# A nanobody against a Dokdonia HD phosphohydrolase

The target is a predicted metal-dependent phosphohydrolase of the HD superfamily from Dokdonia. Its mostly helical site poses a chemical problem: oily side chains lie among threonines and opposite charges, so a binder must cover the former without stranding the latter. Every structure here is computed, and every binding outcome is judged from those models rather than measured.

Target sequence: MENKHIYQDWLSLTQTKHTTISAACFMEVEKQYTQPNRYYHTLDHVAQLFDQIKLLKHSKTEIRLLVHVALFHDVIYDYKSTDNEFQSAQFATKWLTTLGIEMTSVDSINDMIIATATHTSDCPLTKVFLDMDLSILGATPEKYQQYCNDIRKEYQKIPLFLYKQGRKRFLKQLLSRNWIFQTKHFQVAFEDNARKNMKKELEEYSK

Starting nanobody: EVQLVESGGGLVQAGGSLRLSCVASGIIIGKEVMAWYRQPPGNERDWVATIFLDETVYADSVKGRFTVSRDNAKNTLYLQMNSLEPEDTATYYCWDVLKDIWGQGTLVTVSS

Structure prediction before any mutation:
Amino acid sequence: MENKHIYQDWLSLTQTKHTTISAACFMEVEKQYTQPNRYYHTLDHVAQLFDQIKLLKHSKTEIRLLVHVALFHDVIYDYKSTDNEFQSAQFATKWLTTLGIEMTSVDSINDMIIATATHTSDCPLTKVFLDMDLSILGATPEKYQQYCNDIRKEYQKIPLFLYKQGRKRFLKQLLSRNWIFQTKHFQVAFEDNARKNMKKELEEYSK
Amino acid sequence: EVQLVESGGGLVQAGGSLRLSCVASGIIIGKEVMAWYRQPPGNERDWVATIFLDETVYADSVKGRFTVSRDNAKNTLYLQMNSLEPEDTATYYCWDVLKDIWGQGTLVTVSS
Repeated sequence: MENKHIYQDWLSLTQTKHTTISAACFMEVEKQYTQPNRYYHTLDHVAQLFDQIKLLKHSKTEIRLLVHVALFHDVIYDYKSTDNEFQSAQFATKWLTTLGIEMTSVDSINDMIIATATHTSDCPLTKVFLDMDLSILGATPEKYQQYCNDIRKEYQKIPLFLYKQGRKRFLKQLLSRNWIFQTKHFQVAFEDNARKNMKKELEEYSK
Repeated sequence: EVQLVESGGGLVQAGGSLRLSCVASGIIIGKEVMAWYRQPPGNERDWVATIFLDETVYADSVKGRFTVSRDNAKNTLYLQMNSLEPEDTATYYCWDVLKDIWGQGTLVTVSS
């Protein structure tokens, strides 16, 4: 186990006991996030989500759900797959059940992971998670550029022309929304920067 | 090739006891994350218990009534079920969590 801080934060924030079973779970999660094809979707991404969750004023129950979702939501990631979120949700459901997490929470976590496929939800807590997951879009230009470079590396086997087409479609879909972010906190903090970053990226792809 | 074979199911009166066995081949059961599941008639599979090394976790519905153990010499996992209730009627499966290998199951019927 190389990422002991993330393991300890996961257990502490979710009030999950350290056991041989919780350690076995985290070692499988760590194996997935440390595959050589991961550049953005790594445990660093999970750690950044944990840092955001630590600043929230939500209930302990809500924090536990968000932390589990953050850990598992990208655990399965294959650039060629169309069902990464479903497979990540299945992975989470199996392990959280194996750990004895109660079924209502397991079902909620499953649904929140699946919602990352579309970045839309009517559930207030899910909206918070989806906004945290997209907050990189509203980061500094330097962090946004690093994120873009890392995503390109994950898709490096896709020809540049096709990658640009997919990336443009993603950017245009988000920019066409009245709000990229669904919660007031993220709208105030990230909306303007996200639009500036994404418009600049679209202009670069048009040259 | 990994195989898991459950046995010991049957008909038992409410309040009775039953011990299920899961014999493993192709793995060393004492080195695996193992679980017991059950599938009530017409329902989804429900988690019962997990064992890894010296630690166990039980579903709330079976705590204090069910005990998981193993015999490493026989490569066998056990589920001791006491104070059985009609709601415990199900097909019981053992599962190797990491290898995603299921047994074929053994039926337990608890009559009132």

Numbering runs sequentially along each chain, without an antibody scheme. Each step makes swaps in the incumbent, the best binder so far, and is compared with it.

## CDR2 and its surroundings

Problem 1. Is the L53I variant predicted to bind more strongly than the incumbent, or more weakly?

Solution. Neither; it comes out about equal and is not kept. Binder L53, in CDR2, rests on target T20, whereas isoleucine only grazes target R169 in a different pose. Similar outcomes can hide different binding geometries.

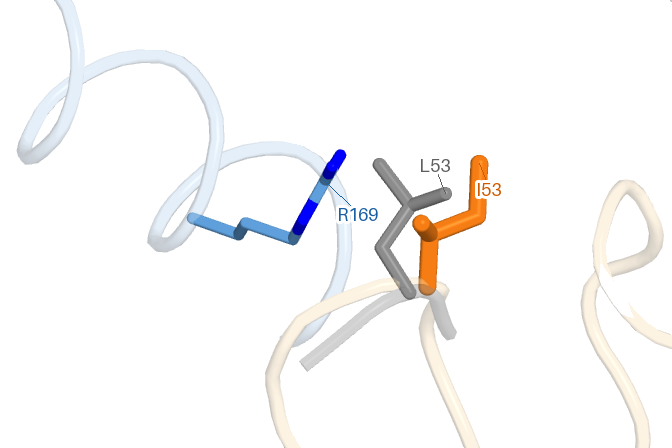
L53I near target R169, with the old binder laid onto the new pose; close-ups show old side chains in gray, new ones in orange and target residues in blue. In every panel, a dashed line is a polar contact in that particular model; the discussion ignores those that don't recur across predictions.

Problem 2. Would E55Q with D100G leave binding unaffected?

Solution. No, predicted binding drops sharply, and no reliable pose emerges. Binder E55, in CDR2, touches target T19 and T20 and hydrogen-bonds to T20 and its backbone; D100, in CDR3, has no steady partner. Two negative charges vanish together, so neither swap can be blamed alone.

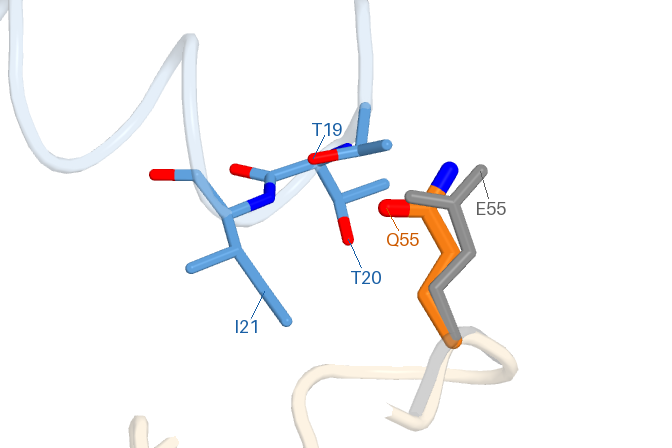
E55Q laid onto the incumbent's pose, beside target T19, T20 and I21.

Problem 3. Should V57N go into affinity maturation?

Solution. No; it is predicted to undermine binding severely. Binder V57, in CDR2, only brushes target I21, L99 and G100, yet asparagine leaves the model without a dependable pose. A polar amide may suit these nonpolar neighbors poorly.

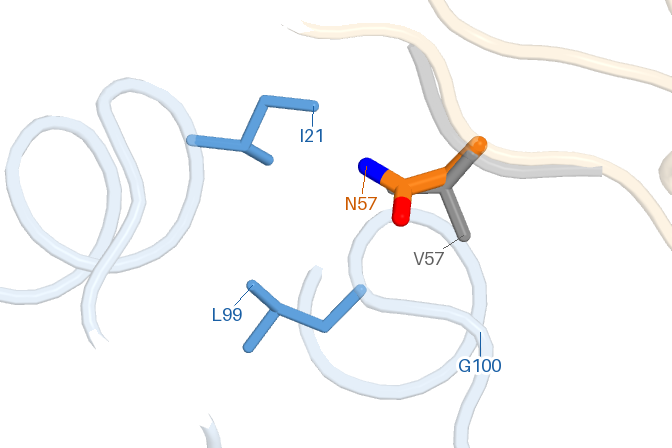
V57N laid onto the incumbent's pose, near target I21, L99 and G100.

Problem 4. Should I prioritize V57K when choosing binders to make?

Solution. No; predicted binding falls steeply, again with no trustworthy pose. Valine's light contacts hardly explain two such losses. Perhaps it supports the shape of CDR2 as well as offering the target a nonpolar face.

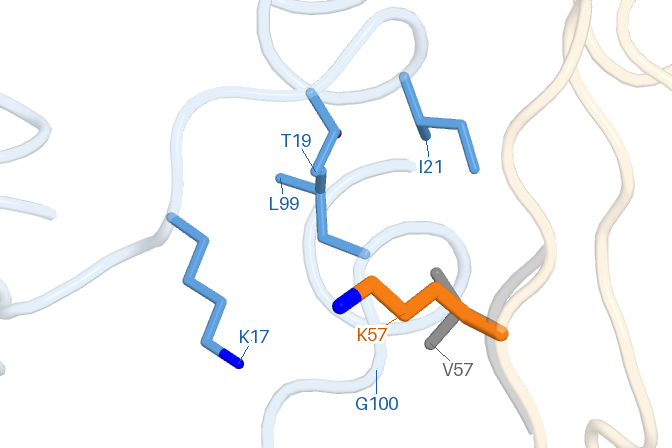
V57K laid onto the incumbent's pose, near target K17, I21 and L99.

## Around the binder's loops

Problem 5. Is D100K expected to make a stronger binder or a weaker one?

Solution. A far weaker one, whose placement the model cannot settle. Binder D100 makes no steady contact, but target K94 lies nearby, and reversing the charge may introduce repulsion.

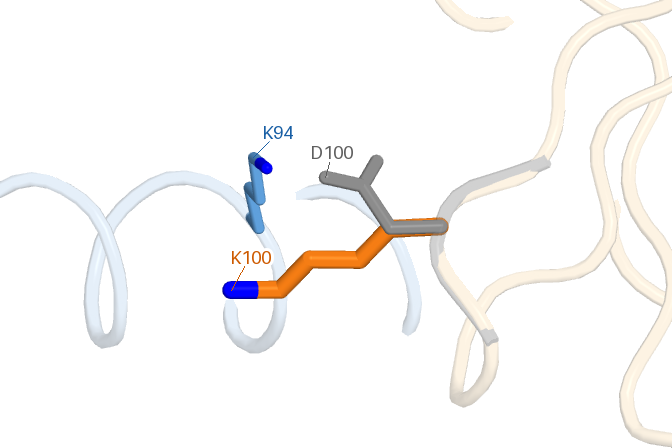
D100K laid onto the incumbent's pose, near target K94.

Problem 6. Is it true that F52Y leaves binding unaffected?

Solution. Yes, essentially, in the prediction, so the incumbent stays. Either ring at this CDR2 position lies against target T20, I21 and A24, and the binder's backbone keeps its hydrogen bond to T20. The added hydroxyl seems tolerated but finds no new partner.

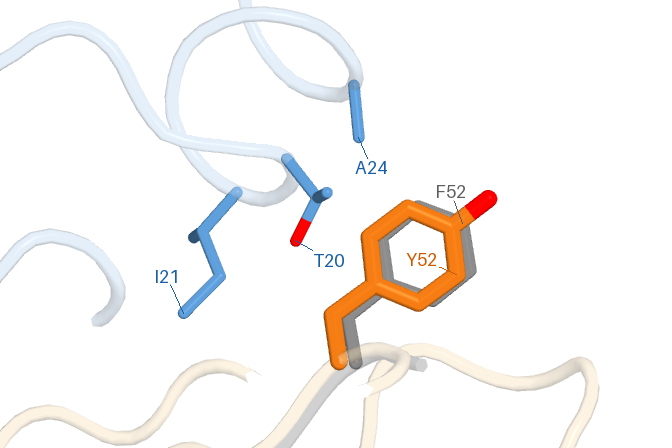
F52Y beside target T20, I21 and A24.

Problem 7. Does E55T belong in affinity maturation?

Solution. No; modelled binding is far worse, with no credible pose. Threonine is short and neutral, and probably cannot reproduce the hydrogen bonds that glutamate's carboxylate makes with target T20.

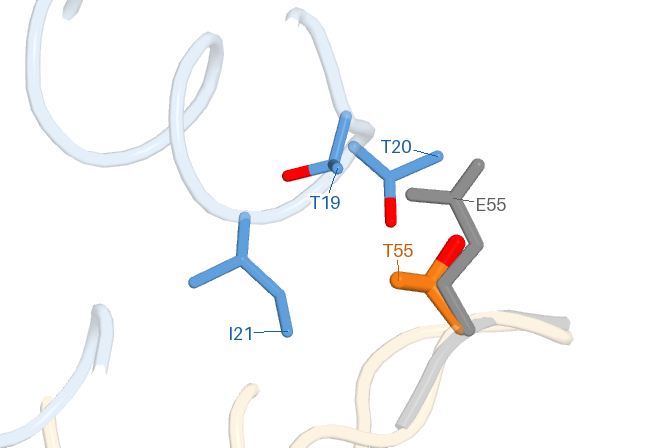
E55T laid onto the incumbent's pose, beside target T19, T20 and I21.

Problem 8. Should I give priority to I29L with L53E?

Solution. Yes; predicted binding rises, and this becomes the incumbent. Binder position 29, in CDR1, has no steady target contact before or after. E53 rests on target T20 as leucine did, while binder E55 loses one hydrogen bond to T20. These contacts do not explain the gain, and neither swap can claim it alone.

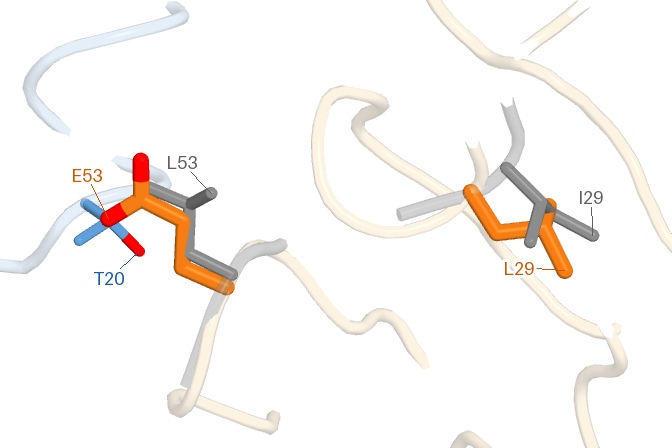
L53E and I29L, with target T20.

## Facing the helix from target K94 to T98

Problem 9. Is the V97Y variant predicted to be stronger or weaker?

Solution. Much weaker, and its pose is uncertain. Binder V97, in CDR3, nestles against target W95 and T98, with a backbone hydrogen bond to target K94. Tyrosine is probably too bulky for that fit.

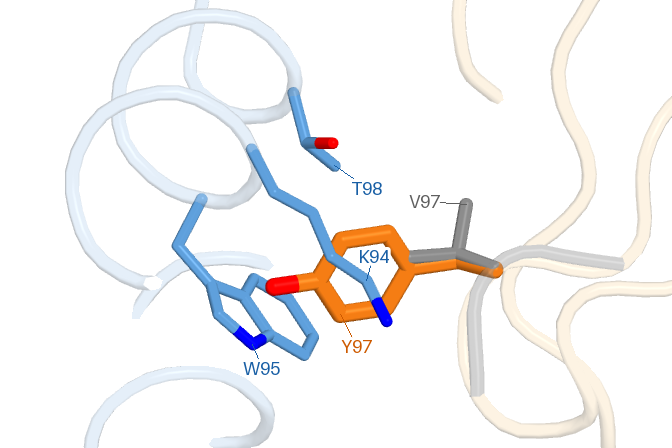
V97Y laid onto the incumbent's pose, beside target K94, W95 and T98.

Problem 10. Would T50D leave binding unchanged?

Solution. No, computed binding drops heavily, and no convincing pose remains. Binder T50, in CDR2, touches target I21 and T98 and hydrogen-bonds to the T98 backbone. Aspartate lacks threonine's methyl group and hydroxyl donor, and may bury an unpaired charge.

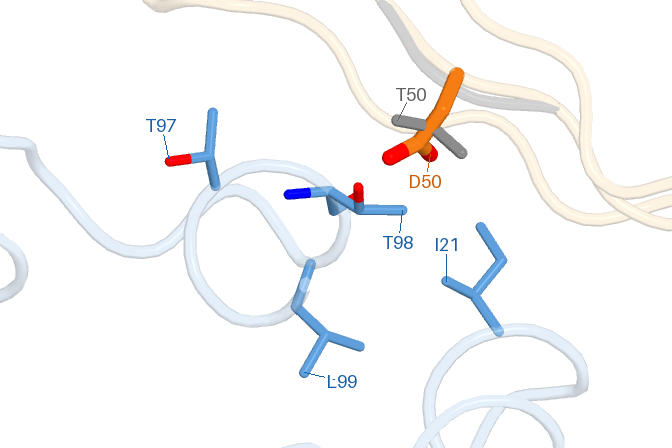
T50D laid onto the incumbent's pose, near target I21, T97, T98 and L99.

Problem 11. Should T50N with L98R go into affinity maturation?

Solution. No; the pair is predicted to damage binding badly and yields no reliable pose. Asparagine may disturb the threonine's fit, while arginine replaces a CDR3 leucine lying against target E28 and W95. A possible charge pair with E28 does not rescue the variant, though either swap could cause the loss.

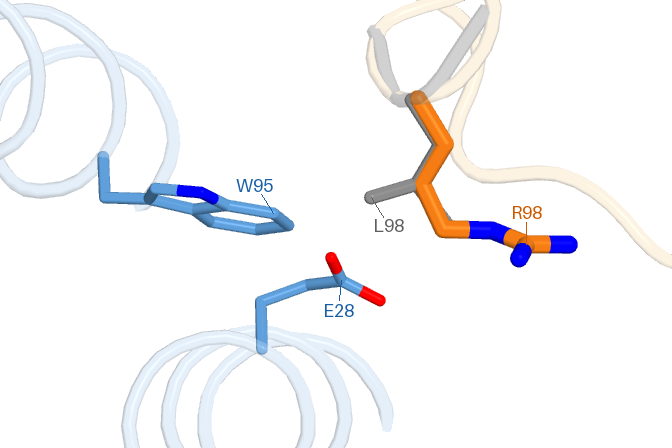
L98R laid onto the incumbent's pose, beside target E28 and W95.

Problem 12. Should I prioritize D100E?

Solution. Yes; predicted binding rises greatly, making this the incumbent. Where aspartate has no steady partner, binder E100 forms a salt bridge with target K94. One extra methylene apparently brings the charge within reach, which also fits the loss with lysine in step 5.

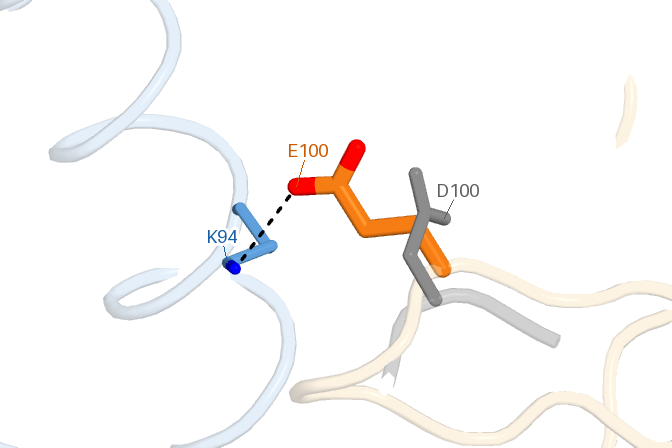
D100E beside target K94.

Problem 13. Are V97K and L98R together expected to strengthen or weaken binding?

Solution. They weaken it greatly, leaving the pose unresolved. Binder V97 and L98 both cover target W95, and V97 also meets target K94 and T98. Two long positive side chains probably suit that ring less well and may repel K94, but their effects cannot be separated.

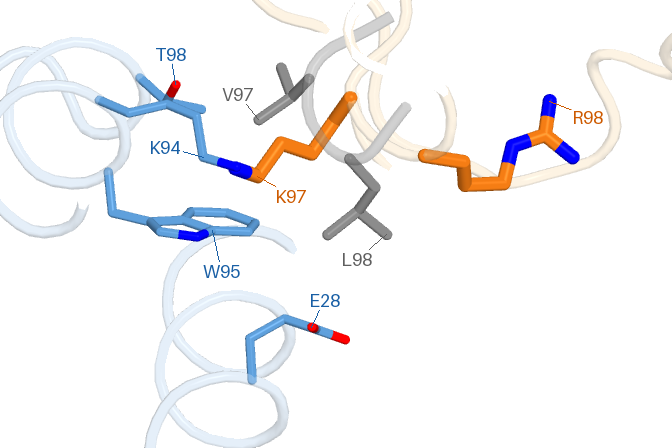
V97K and L98R laid onto the incumbent's pose, near target E28, K94, W95 and T98.

## CDR2 against target T20

Problem 14. Is binding unaffected by F52Y with E53L?

Solution. Yes, it is predicted to be about the same, and the incumbent stays. Binder Y52 keeps phenylalanine's contacts with target T20 and A24 and adds I21. L53 still rests on T20, and binder E55 regains its lost hydrogen bond. Position 53 seems not to require a charge.

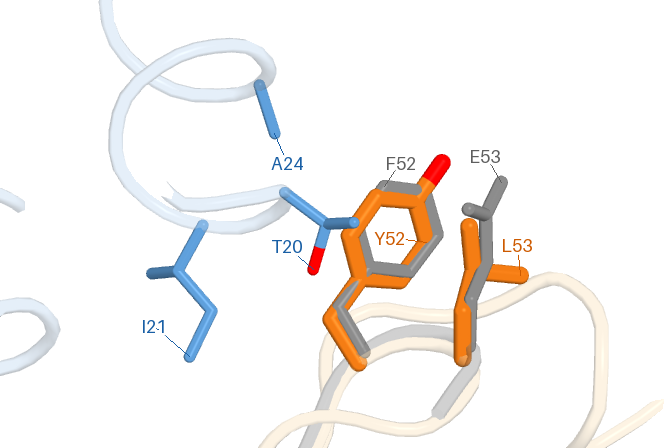
F52Y and E53L beside target T20, I21 and A24.

Problem 15. Should F52I with E53D enter affinity maturation?

Solution. No; predicted binding suffers greatly, without a dependable pose. The pair removes the binder's ring from target T20 and A24 and shortens the neighboring side chain on T20. Lost aromatic packing is a plausible cause, but neither swap is tested alone.

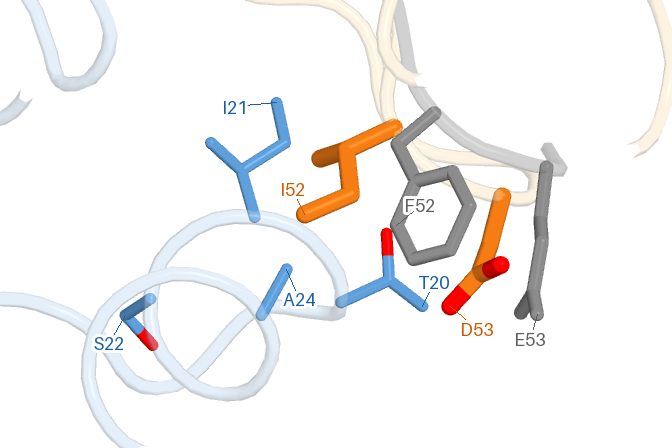
F52I and E53D laid onto the incumbent's pose, near target T20, I21, S22 and A24.

Problem 16. Should I give priority to E55D?

Solution. Yes; predicted binding rises, and the swap is kept. Binder D55 retains glutamate's contacts with target T19 and T20, including the hydrogen bond to the T20 backbone. It also touches I21 and restores the second hydrogen bond to T20. The shorter side chain seems to position the carboxylate better.

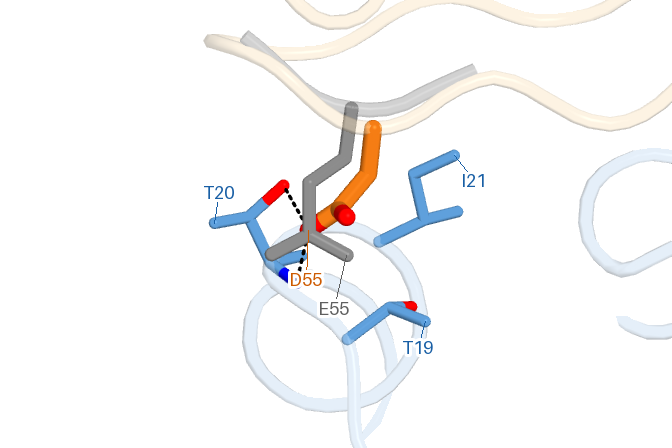
E55D beside target T19, T20 and I21.

## What this target wants

The best design carries I29L, L53E, E55D and D100E. It has a confidently modelled interface and is predicted to bind far better than the start.

Final nanobody: EVQLVESGGGLVQAGGSLRLSCVASGIILGKEVMAWYRQPPGNERDWVATIFEDDTVYADSVKGRFTVSRDNAKNTLYLQMNSLEPEDTATYYCWDVLKEIWGQGTLVTVSS

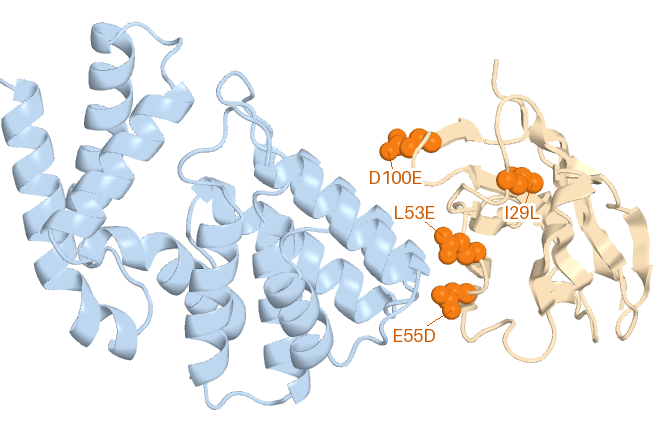
The final complex, with the target pale blue, the binder pale orange and side chains that differ from the start as orange spheres.

Around target T19 to A24, the predictions favor a carboxylate at binder position 55, preferably aspartate, and phenylalanine or tyrosine at 52. Position 53 accommodates leucine or glutamate. They also favor keeping binder T50 against target I21 and T98, with V57 nearby.

Along the other helix, they favor compact nonpolar side chains, binder V97 and L98, over target W95, and a glutamate at binder position 100 to reach target K94. The binder's framework W47 contacts target T97 and G100, and its W95 contacts target K94, though neither tryptophan is varied.

The models argue against threonine at binder position 55, aspartate at 50, asparagine or lysine at 57, tyrosine at 97 and lysine at 100. Arginine at 98 also looks risky, although it is tried only alongside other swaps.